Mutations in a minibinder against a DUF3455 domain-containing protein of Puccinia striiformis

Target sequence: MFKRVLSLQAFLLAATVFGQQLPSPLQSPAALGLQLKAQFAGSGNQIYKCVASSTGSTWVSAGAEAQLQGSGPTAGQRGHHYFENGKPVFNLNTVGRVDVVKVAEAPAPSGPGDVKWLELRVVSGPFRAVYRTQSQGGVPRAPPSNPCSQQYSQVPYSATYSFYA

Starting binder, 79 residues: SEEDEARVAAMSDEEVNELFRRIMRRVRRRQRRARRLFGREAAAQVQMPPEDARLMDYIHERRTGRDFENGKPAEDADV

The predicted pose of the binder on its target:
């Protein structure tokens, strides 16, 4: 009991050093043998559609749209993040199109008002993995009206998108 | 309406994507104004212009397919 508690605390403290550790179950890029190639600050909206059912109305995720501003190795570069045919896309002005699929997620360390941190696998493009981290906002603050009087909600968010190969 | 549905149906995939991006640019402009004048909470509650909202079901169907069957989110919609 005591040893397991100390080990958990040591793990959590290590996770705060320079952001090299990611919350479980996200696998770190180092564990995958990957190096940072591109990084962008994303700012935009998570989009929700009001869906009515027999028990009321709910917000259902309907994609995202964000502007990307380069940082680190891609300082000064730009791009856009959006959805096409229900799939997430990054269009990086200098690099081109990157198509991804989500493979893992973890609650944001900052709390439930912030969208989850993500591990994404690249299915098309010049990278192997993409991570969404340092997220702020993007979660609806209240359920939709019942009945659905507002069909869509756009919830402002920001996050860091890091591209590894 | 049938007019809105027909308008979107006549568009190419690229035209639909550009229309969606234009709608979202208008929303972001409203959000920036609301944030500047009334703070972060007001920006989070900005509504889409009514004429844009009328188009969104048709645009969304074209852009995402059938993502809302049985009220469930698309598997990869949160990215």
């Amino acid at each position: 009991m005591f040893k397991r508690v100390l080990s958990l605390q040591a793990f959590l403290l290590a996770a705060t050093v320079f952001g090299q550790q990611l919350p479980s179950p996200l696998q770190s890029p180092a564990a995958l043998g990957l190096q940072l190639k591109a990084q962008f600050a994303g700012s935009g909206n998570q989009i929700y559609k009001c869906v009515a059912s027999s028990t009321g109305s709910t917000w259902v995720s309907a994609g995202a749209e964000a502007q990307l501003q380069g940082s680190g190795p891609t300082a000064g570069q730009r791009g856009h993040h959006y959805f096409e045919n229900g799939k997430p896309v990054f269009n990086l002005n200098t690099v081109g199109r990157v198509d991804v699929v989500k493979v893992a997620e973890a609650p944001a360390p900052s709390g439930p008002g912030d969208v989850k941190w993500l591990e994404l696998r690249v299915v098309s493009g010049p990278f192997r993995a993409v991570y969404r981290t340092q997220s702020q906002g993007g979660v609806p603050r209240a359920p939709p009206s019942n009945p659905c009087s507002q069909q869509y909600s756009q919830v402002p968010y920001s996050a860091t998108y890091s591209f590894y190969a | 309406s049938e007019e809105d549905e027909a308008r979107v149906a006549a568009m190419s995939d690229e035209e639909v994507n550009e229309l969606f991006r234009r709608i979202m640019r208008r929303v972001r402009r409203r959000q920036r104004r609301a944030r500047r004048l009334f703070g972060r909470e007001a920006a989070a509650q900005v509504q889409m212009p009514p004429e844009d909202a009328r188009l969104m079901d048709y645009i969304h169907e074209r852009r995402t397919g059938r993502d809302f069957e049985n009220g469930k989110p698309a598997e990869d919609a949160d990215v």

The site is a surface of target strands and adjoining loops. Binder helix 2 lies across target N45, I47, E65 and Q154, helix 4 meets target K49, A62 and Y152, and the binder's last residue, V79, sits among target H81, F83, P88, L118 and L120. All structures and effects on binding described here are computed, not measured. Each mutant is made from, and compared with, the working design, meaning the best binder so far.

1. When introduced into this binder, M24K is predicted to impair binding. M24, in helix 2, rests against target N45, I47, E65 and Q154, and the mutant has no reliable modelled pose. Lysine is similarly long and flexible, but its charge may be costly to bury here, even near target E65. M24 stays.

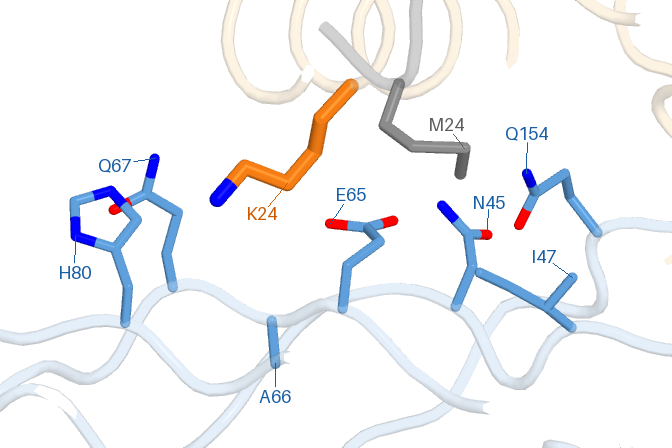
M24K near target N45, I47, E65 and Q154, with the old side chain gray, the new one orange and target residues blue. These views use one predicted model apiece and draw its polar contacts as dashes; the text goes by what most predictions agree on, which may be fewer bonds.

2. If M24K+E41Y+A77Q were made, binding would be expected to suffer severely. Besides replacing M24, this removes the charge that pairs E41, in helix 3, with target R141, and enlarges a loop alanine lying against target S61. No dependable pose emerges. The predicted loss exceeds that of M24K alone, so one or both additions seem to contribute. None is kept.

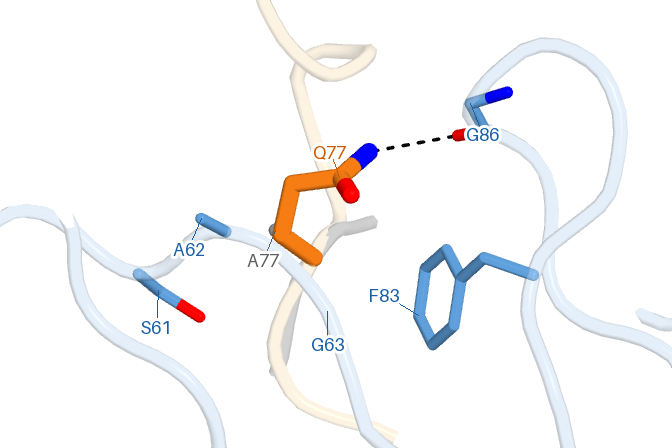
A77Q near target S61, A62 and G63.

3. Predicted binding, given D57N, stays about level. D57, in helix 4, forms a salt bridge with target K49 and both hydrogen-bonds to and packs against target Y152. The neutral N57 hydrogen-bonds to K49 and retains a backbone hydrogen bond to Y152, which suggests that a polar side chain suffices without the charge. The working design keeps D57.

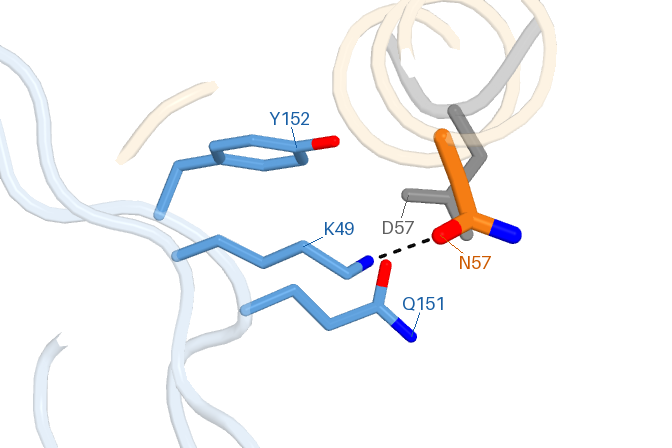
D57N near target K49, Q151 and Y152.

4. With K72E, modelled binding stays put. Neither lysine nor glutamate at this loop position touches the target consistently, which probably explains why reversing the charge matters so little. Elsewhere, binder F20 loses contact with target E65 at no evident cost. The mutation is not carried forward.

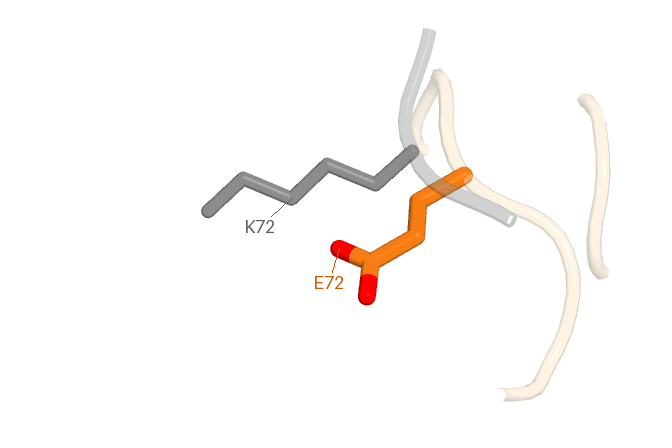
K72E, with no target residue close enough to be drawn.

5. D78E is predicted to be a wash. D78, in the binder's tail, forms a salt bridge with target R132 while sitting near the like-charged target E105. The longer E78 gives up the bridge, remains near E105 and gains a backbone hydrogen bond to target S61. Some contacts elsewhere lapse, including binder V79's hydrogen bond to target Q46. The bridge appears dispensable, but nothing is gained overall, and D78 stays.

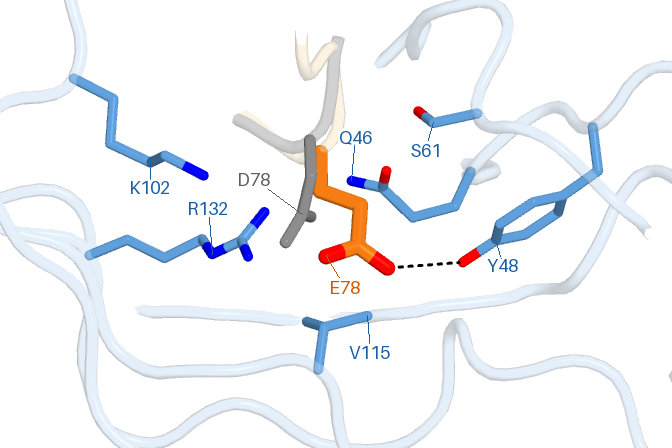
D78E near target Q46, S61, K102 and R132.

6. The V27F+E41N+M56R variant is predicted to bind less strongly. V27, in helix 2, touches target Q154, E41 pairs with target R141, and M56, in helix 4, lies against target Y152. The mutant cannot be placed with confidence. Added bulk at 27, lost charge at 41 or new charge at 56 could each be responsible, and all are dropped.

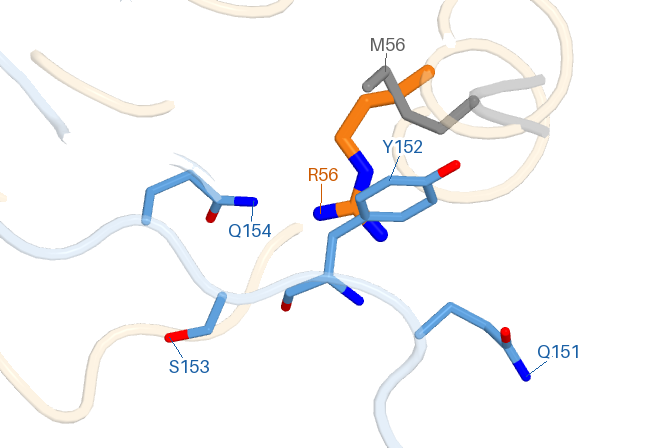
M56R near target Q151, Y152 and Q154, with the variant laid onto the earlier design's pose.

7. When introduced into this binder, F20Q is predicted to improve binding greatly. F20, in helix 2, packs against target I47 and E65, whereas Q20 hydrogen-bonds to the backbone of target F83. Binder D13 also reaches target E84 and N85, while binder R63, F68 and P73 each lose some contact. An amide can satisfy an exposed backbone group as a phenyl ring cannot, which may seat the helix better. F20Q enters the working design.

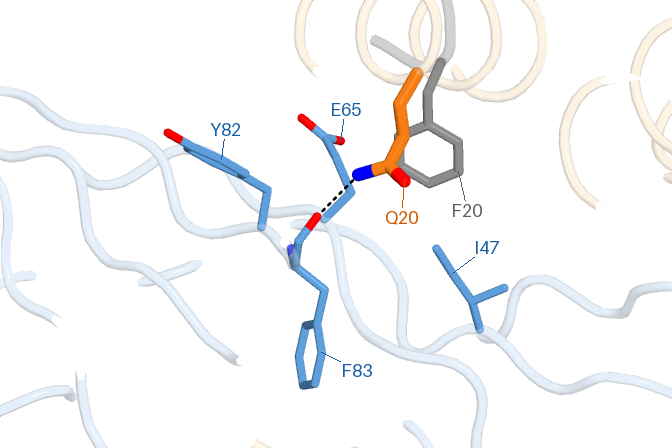
F20Q near target I47, E65, Y82 and F83.

8. If M24I+R28Y+M48F were made, predicted binding would be badly compromised. The mutations put a branched side chain at the M24 contact, remove the salt bridge from R28 in helix 2 to target E65, and set a rigid ring where the loop residue M48 fits against target Y152 and Q154. No reliable pose results. Shape may matter as much as hydrophobicity here, but the effects cannot be separated. None is retained.

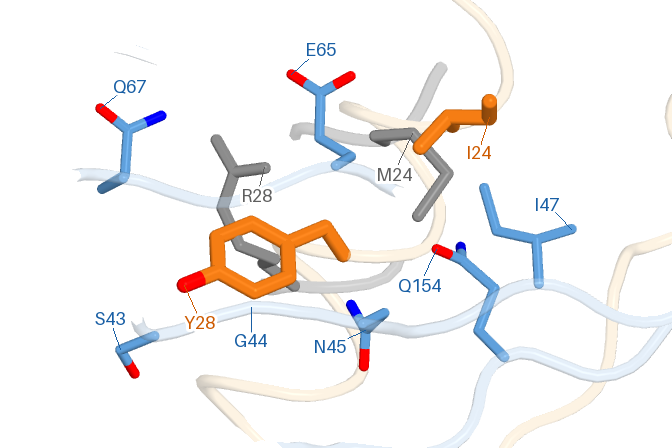
M24I+R28Y near target N45, I47, E65 and Q154.

9. Binding, given D76N, is expected to stay about level. In the tail, D76 lies against target K102, while N76 packs against target P88 and V101 and hydrogen-bonds to the K102 backbone. Binder D78 switches its salt bridge from target R132 to K102, and V79 loses packing against target H81. The exchanges seem to balance, and the working design is unchanged.

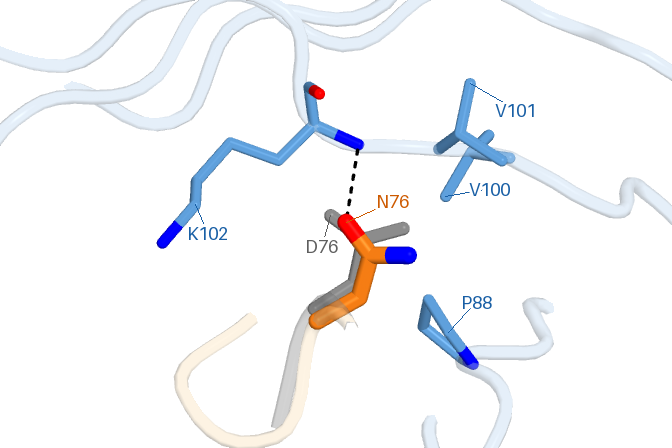
D76N near target P88, V100, V101 and K102.

10. With Q45R, predicted binding goes down. Position 45, in binder helix 3, has no persistent target contact as either glutamine or arginine, so the contacts do not explain the result. Q45 stays.

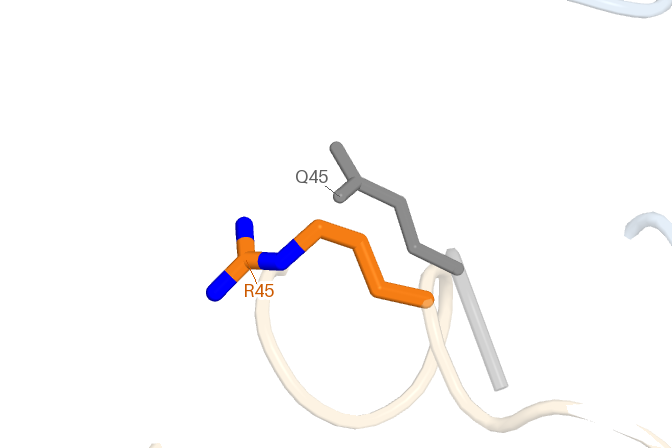
Q45R, with no target residue close enough to be drawn.

11. T64F is expected to be a setback. T64, in helix 4, only grazes the target loop at N85 and G86. F64 packs against G86, and binder R63 gains a hydrogen bond to the target F83 backbone, but binder N17 and D76 lose packing against target E84 and K102, respectively. The ring may disturb the fit more than its contact with a glycine repays. It is not kept.

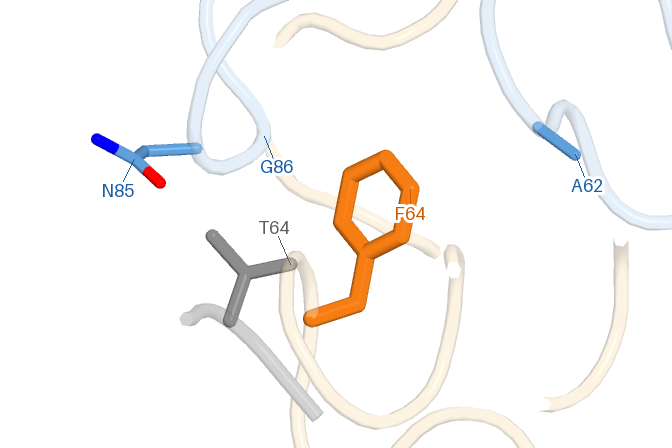
T64F near target A62, N85 and G86.

12. The Q20R+R28M+A44G variant is predicted to bind less strongly. R20 hydrogen-bonds to the backbone of target A62 instead of F83. M28 loses the salt bridge to target E65 and merely brushes target G44 and N45. G44, in binder helix 3, stays as marginal to target Q154 and P156 as alanine, although glycine tends to weaken helices. A new salt bridge from binder R21 to target E84 apparently does not compensate. No single cause is isolated, and all are discarded.

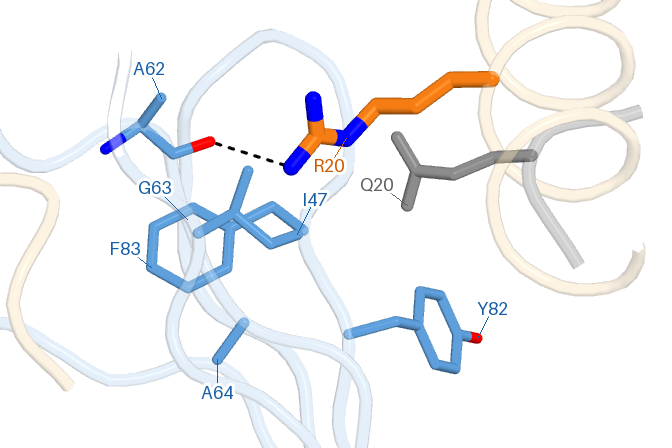
Q20R near target I47, A62, Y82 and F83.

13. When introduced into this binder, Q31T is predicted to impair binding severely. Q31, in helix 2, hydrogen-bonds to target N45, and the mutant has no trustworthy pose. Threonine is polar too, but it is probably too short to make this bond, and its branching suits a helix less well. Q31 stays.

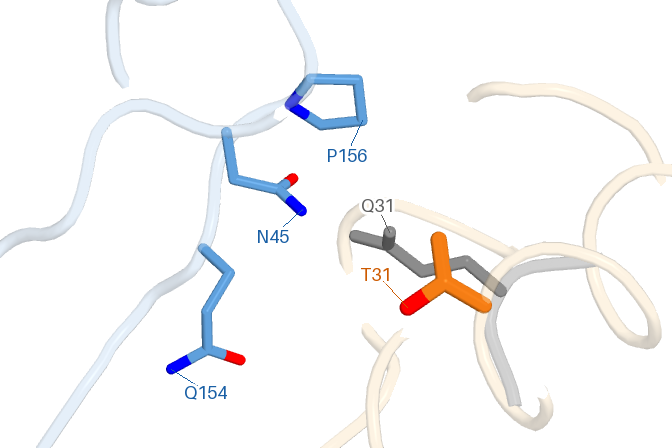
Q31T near target N45, Q154 and P156, with the variant laid onto the earlier design's pose.

14. If R21N+M48W+E75T were made, computed binding would be heavily compromised. R21, in helix 2, just reaches target H80, and the loop residue E75 skims target G86 and P88, whereas M48 is packed against target Y152 and Q154. No confident complex is obtained. Crowding by tryptophan is a plausible cause, and the earlier mutant containing M48F also fared poorly, but neither isolates position 48. None is adopted.

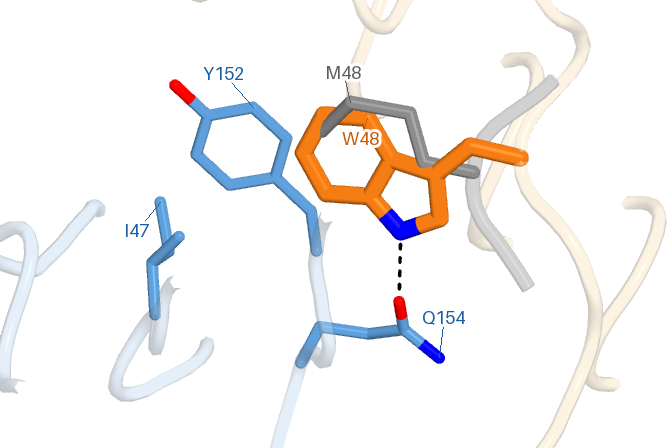
M48W near target I47, Y152 and Q154.

15. Modelled binding, given A44V, drops sharply. A44 makes only glancing contact with target Q154 and P156. V44 packs against target R141 instead, and binder Q45 gains contacts with target P140, R141 and S153. Meanwhile, D13, N17 and M24 in binder helix 2 lose packing against target E84, Y82 and N45, respectively. The larger side chain appears to shift the binder at that helix's expense. A44 stays.

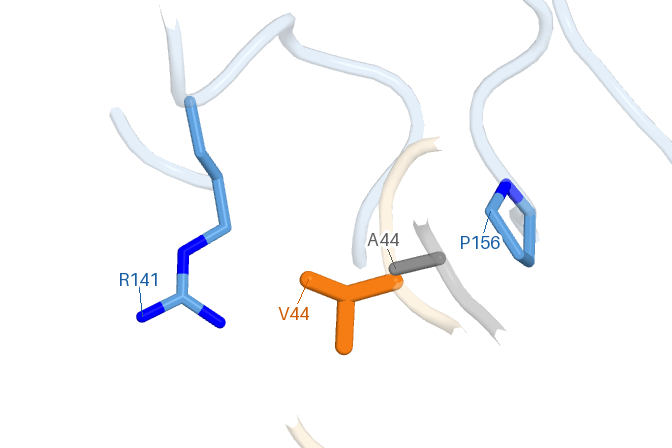
A44V near target R141 and P156.

16. With R21F, predicted binding goes up. Where R21 hardly reaches target H80, F21 packs against target E65, H80 and Y82, although binder N17 loses its own contact with Y82. A flat hydrophobic ring probably suits the neighbouring histidine and tyrosine rings better than a flexible, charged side chain does. R21F joins the working design.

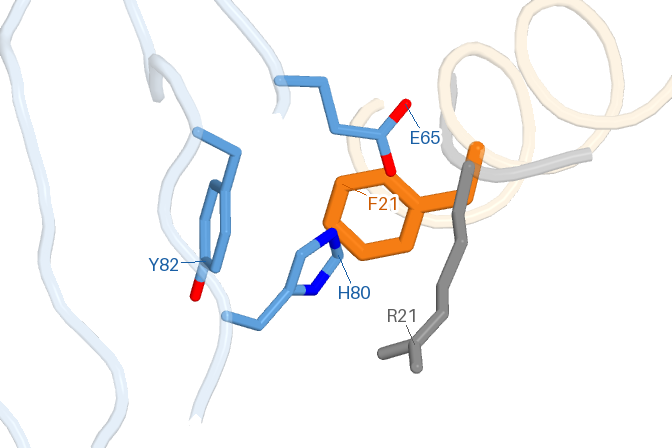
R21F near target E65, H80 and Y82.

17. D4E+R63S+D76N is predicted to be an improvement. Position 4, in helix 1, has no stable target contact before or after, and S63, in helix 4, packs against target N85 as R63 does. N76 gives up the aspartate's salt bridge to target K102 for a hydrogen bond to its backbone and packing against target P88 and V101. Binder D78 takes over the bridge, and binder A77 gains a backbone hydrogen bond to target G63. D76N alone makes little difference in mutant 9, before R21F, so the gain cannot be assigned to one mutation. All are kept.

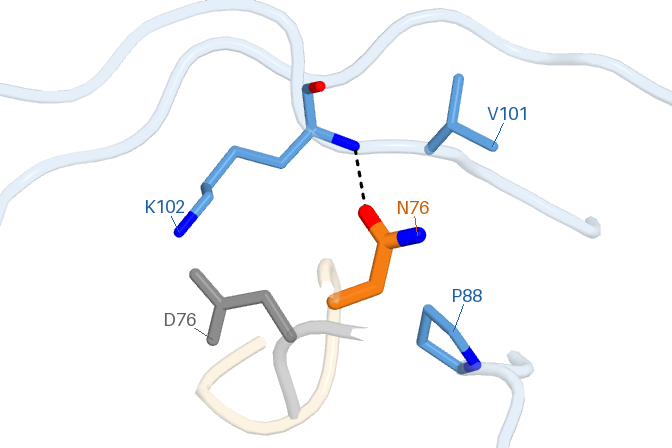
D76N near target P88, V101 and K102.

The best design overall carries D4E+F20Q+R21F+R63S+D76N. It has a confidently modelled interface and is predicted to bind far better than the starting binder.

Final sequence: SEEEEARVAAMSDEEVNELQFRIMRRVRRRQRRARRLFGREAAAQVQMPPEDARLMDYIHERSTGRDFENGKPAENADV

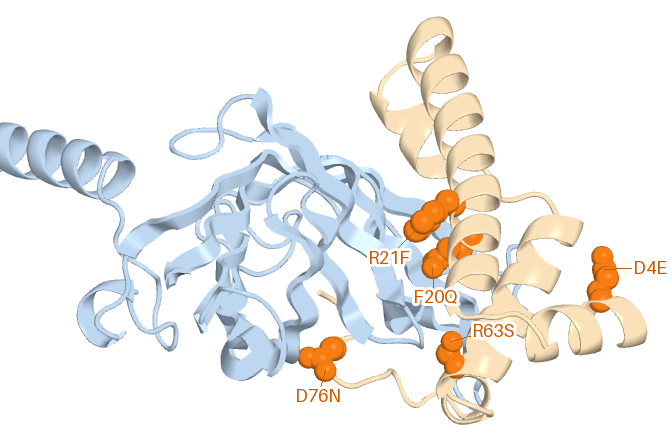
The final complex, with the target pale blue, the binder pale orange and side chains that differ from the start as orange spheres.

Against this target, the predictions favor an interface built on binder helix 2. They favor glutamine at 20 to hydrogen-bond to the target F83 backbone, phenylalanine at 21 against target H80 and Y82, methionine at 24 over target N45, I47, E65 and Q154, and a long polar side chain at 31 to reach target N45. Binder R28 and E41, paired with target E65 and R141, and M48 and M56, against target Y152, are reasonable to preserve, although they are changed only in combinations.

Position 57 accepts an acid or an amide facing target K49, and 78 accepts either acid. The final tail places N76 against target P88 and V101 and the hydrophobic V79, never varied, among target P88, L118 and L120. The predictions disfavor lysine at binder position 24, threonine at 31, valine at 44, arginine at 45 and phenylalanine at 64. A bulky hydrophobic side chain at a marginal contact is favored beside the target's H80 and Y82 rings, but not where it appears to loosen helix 2.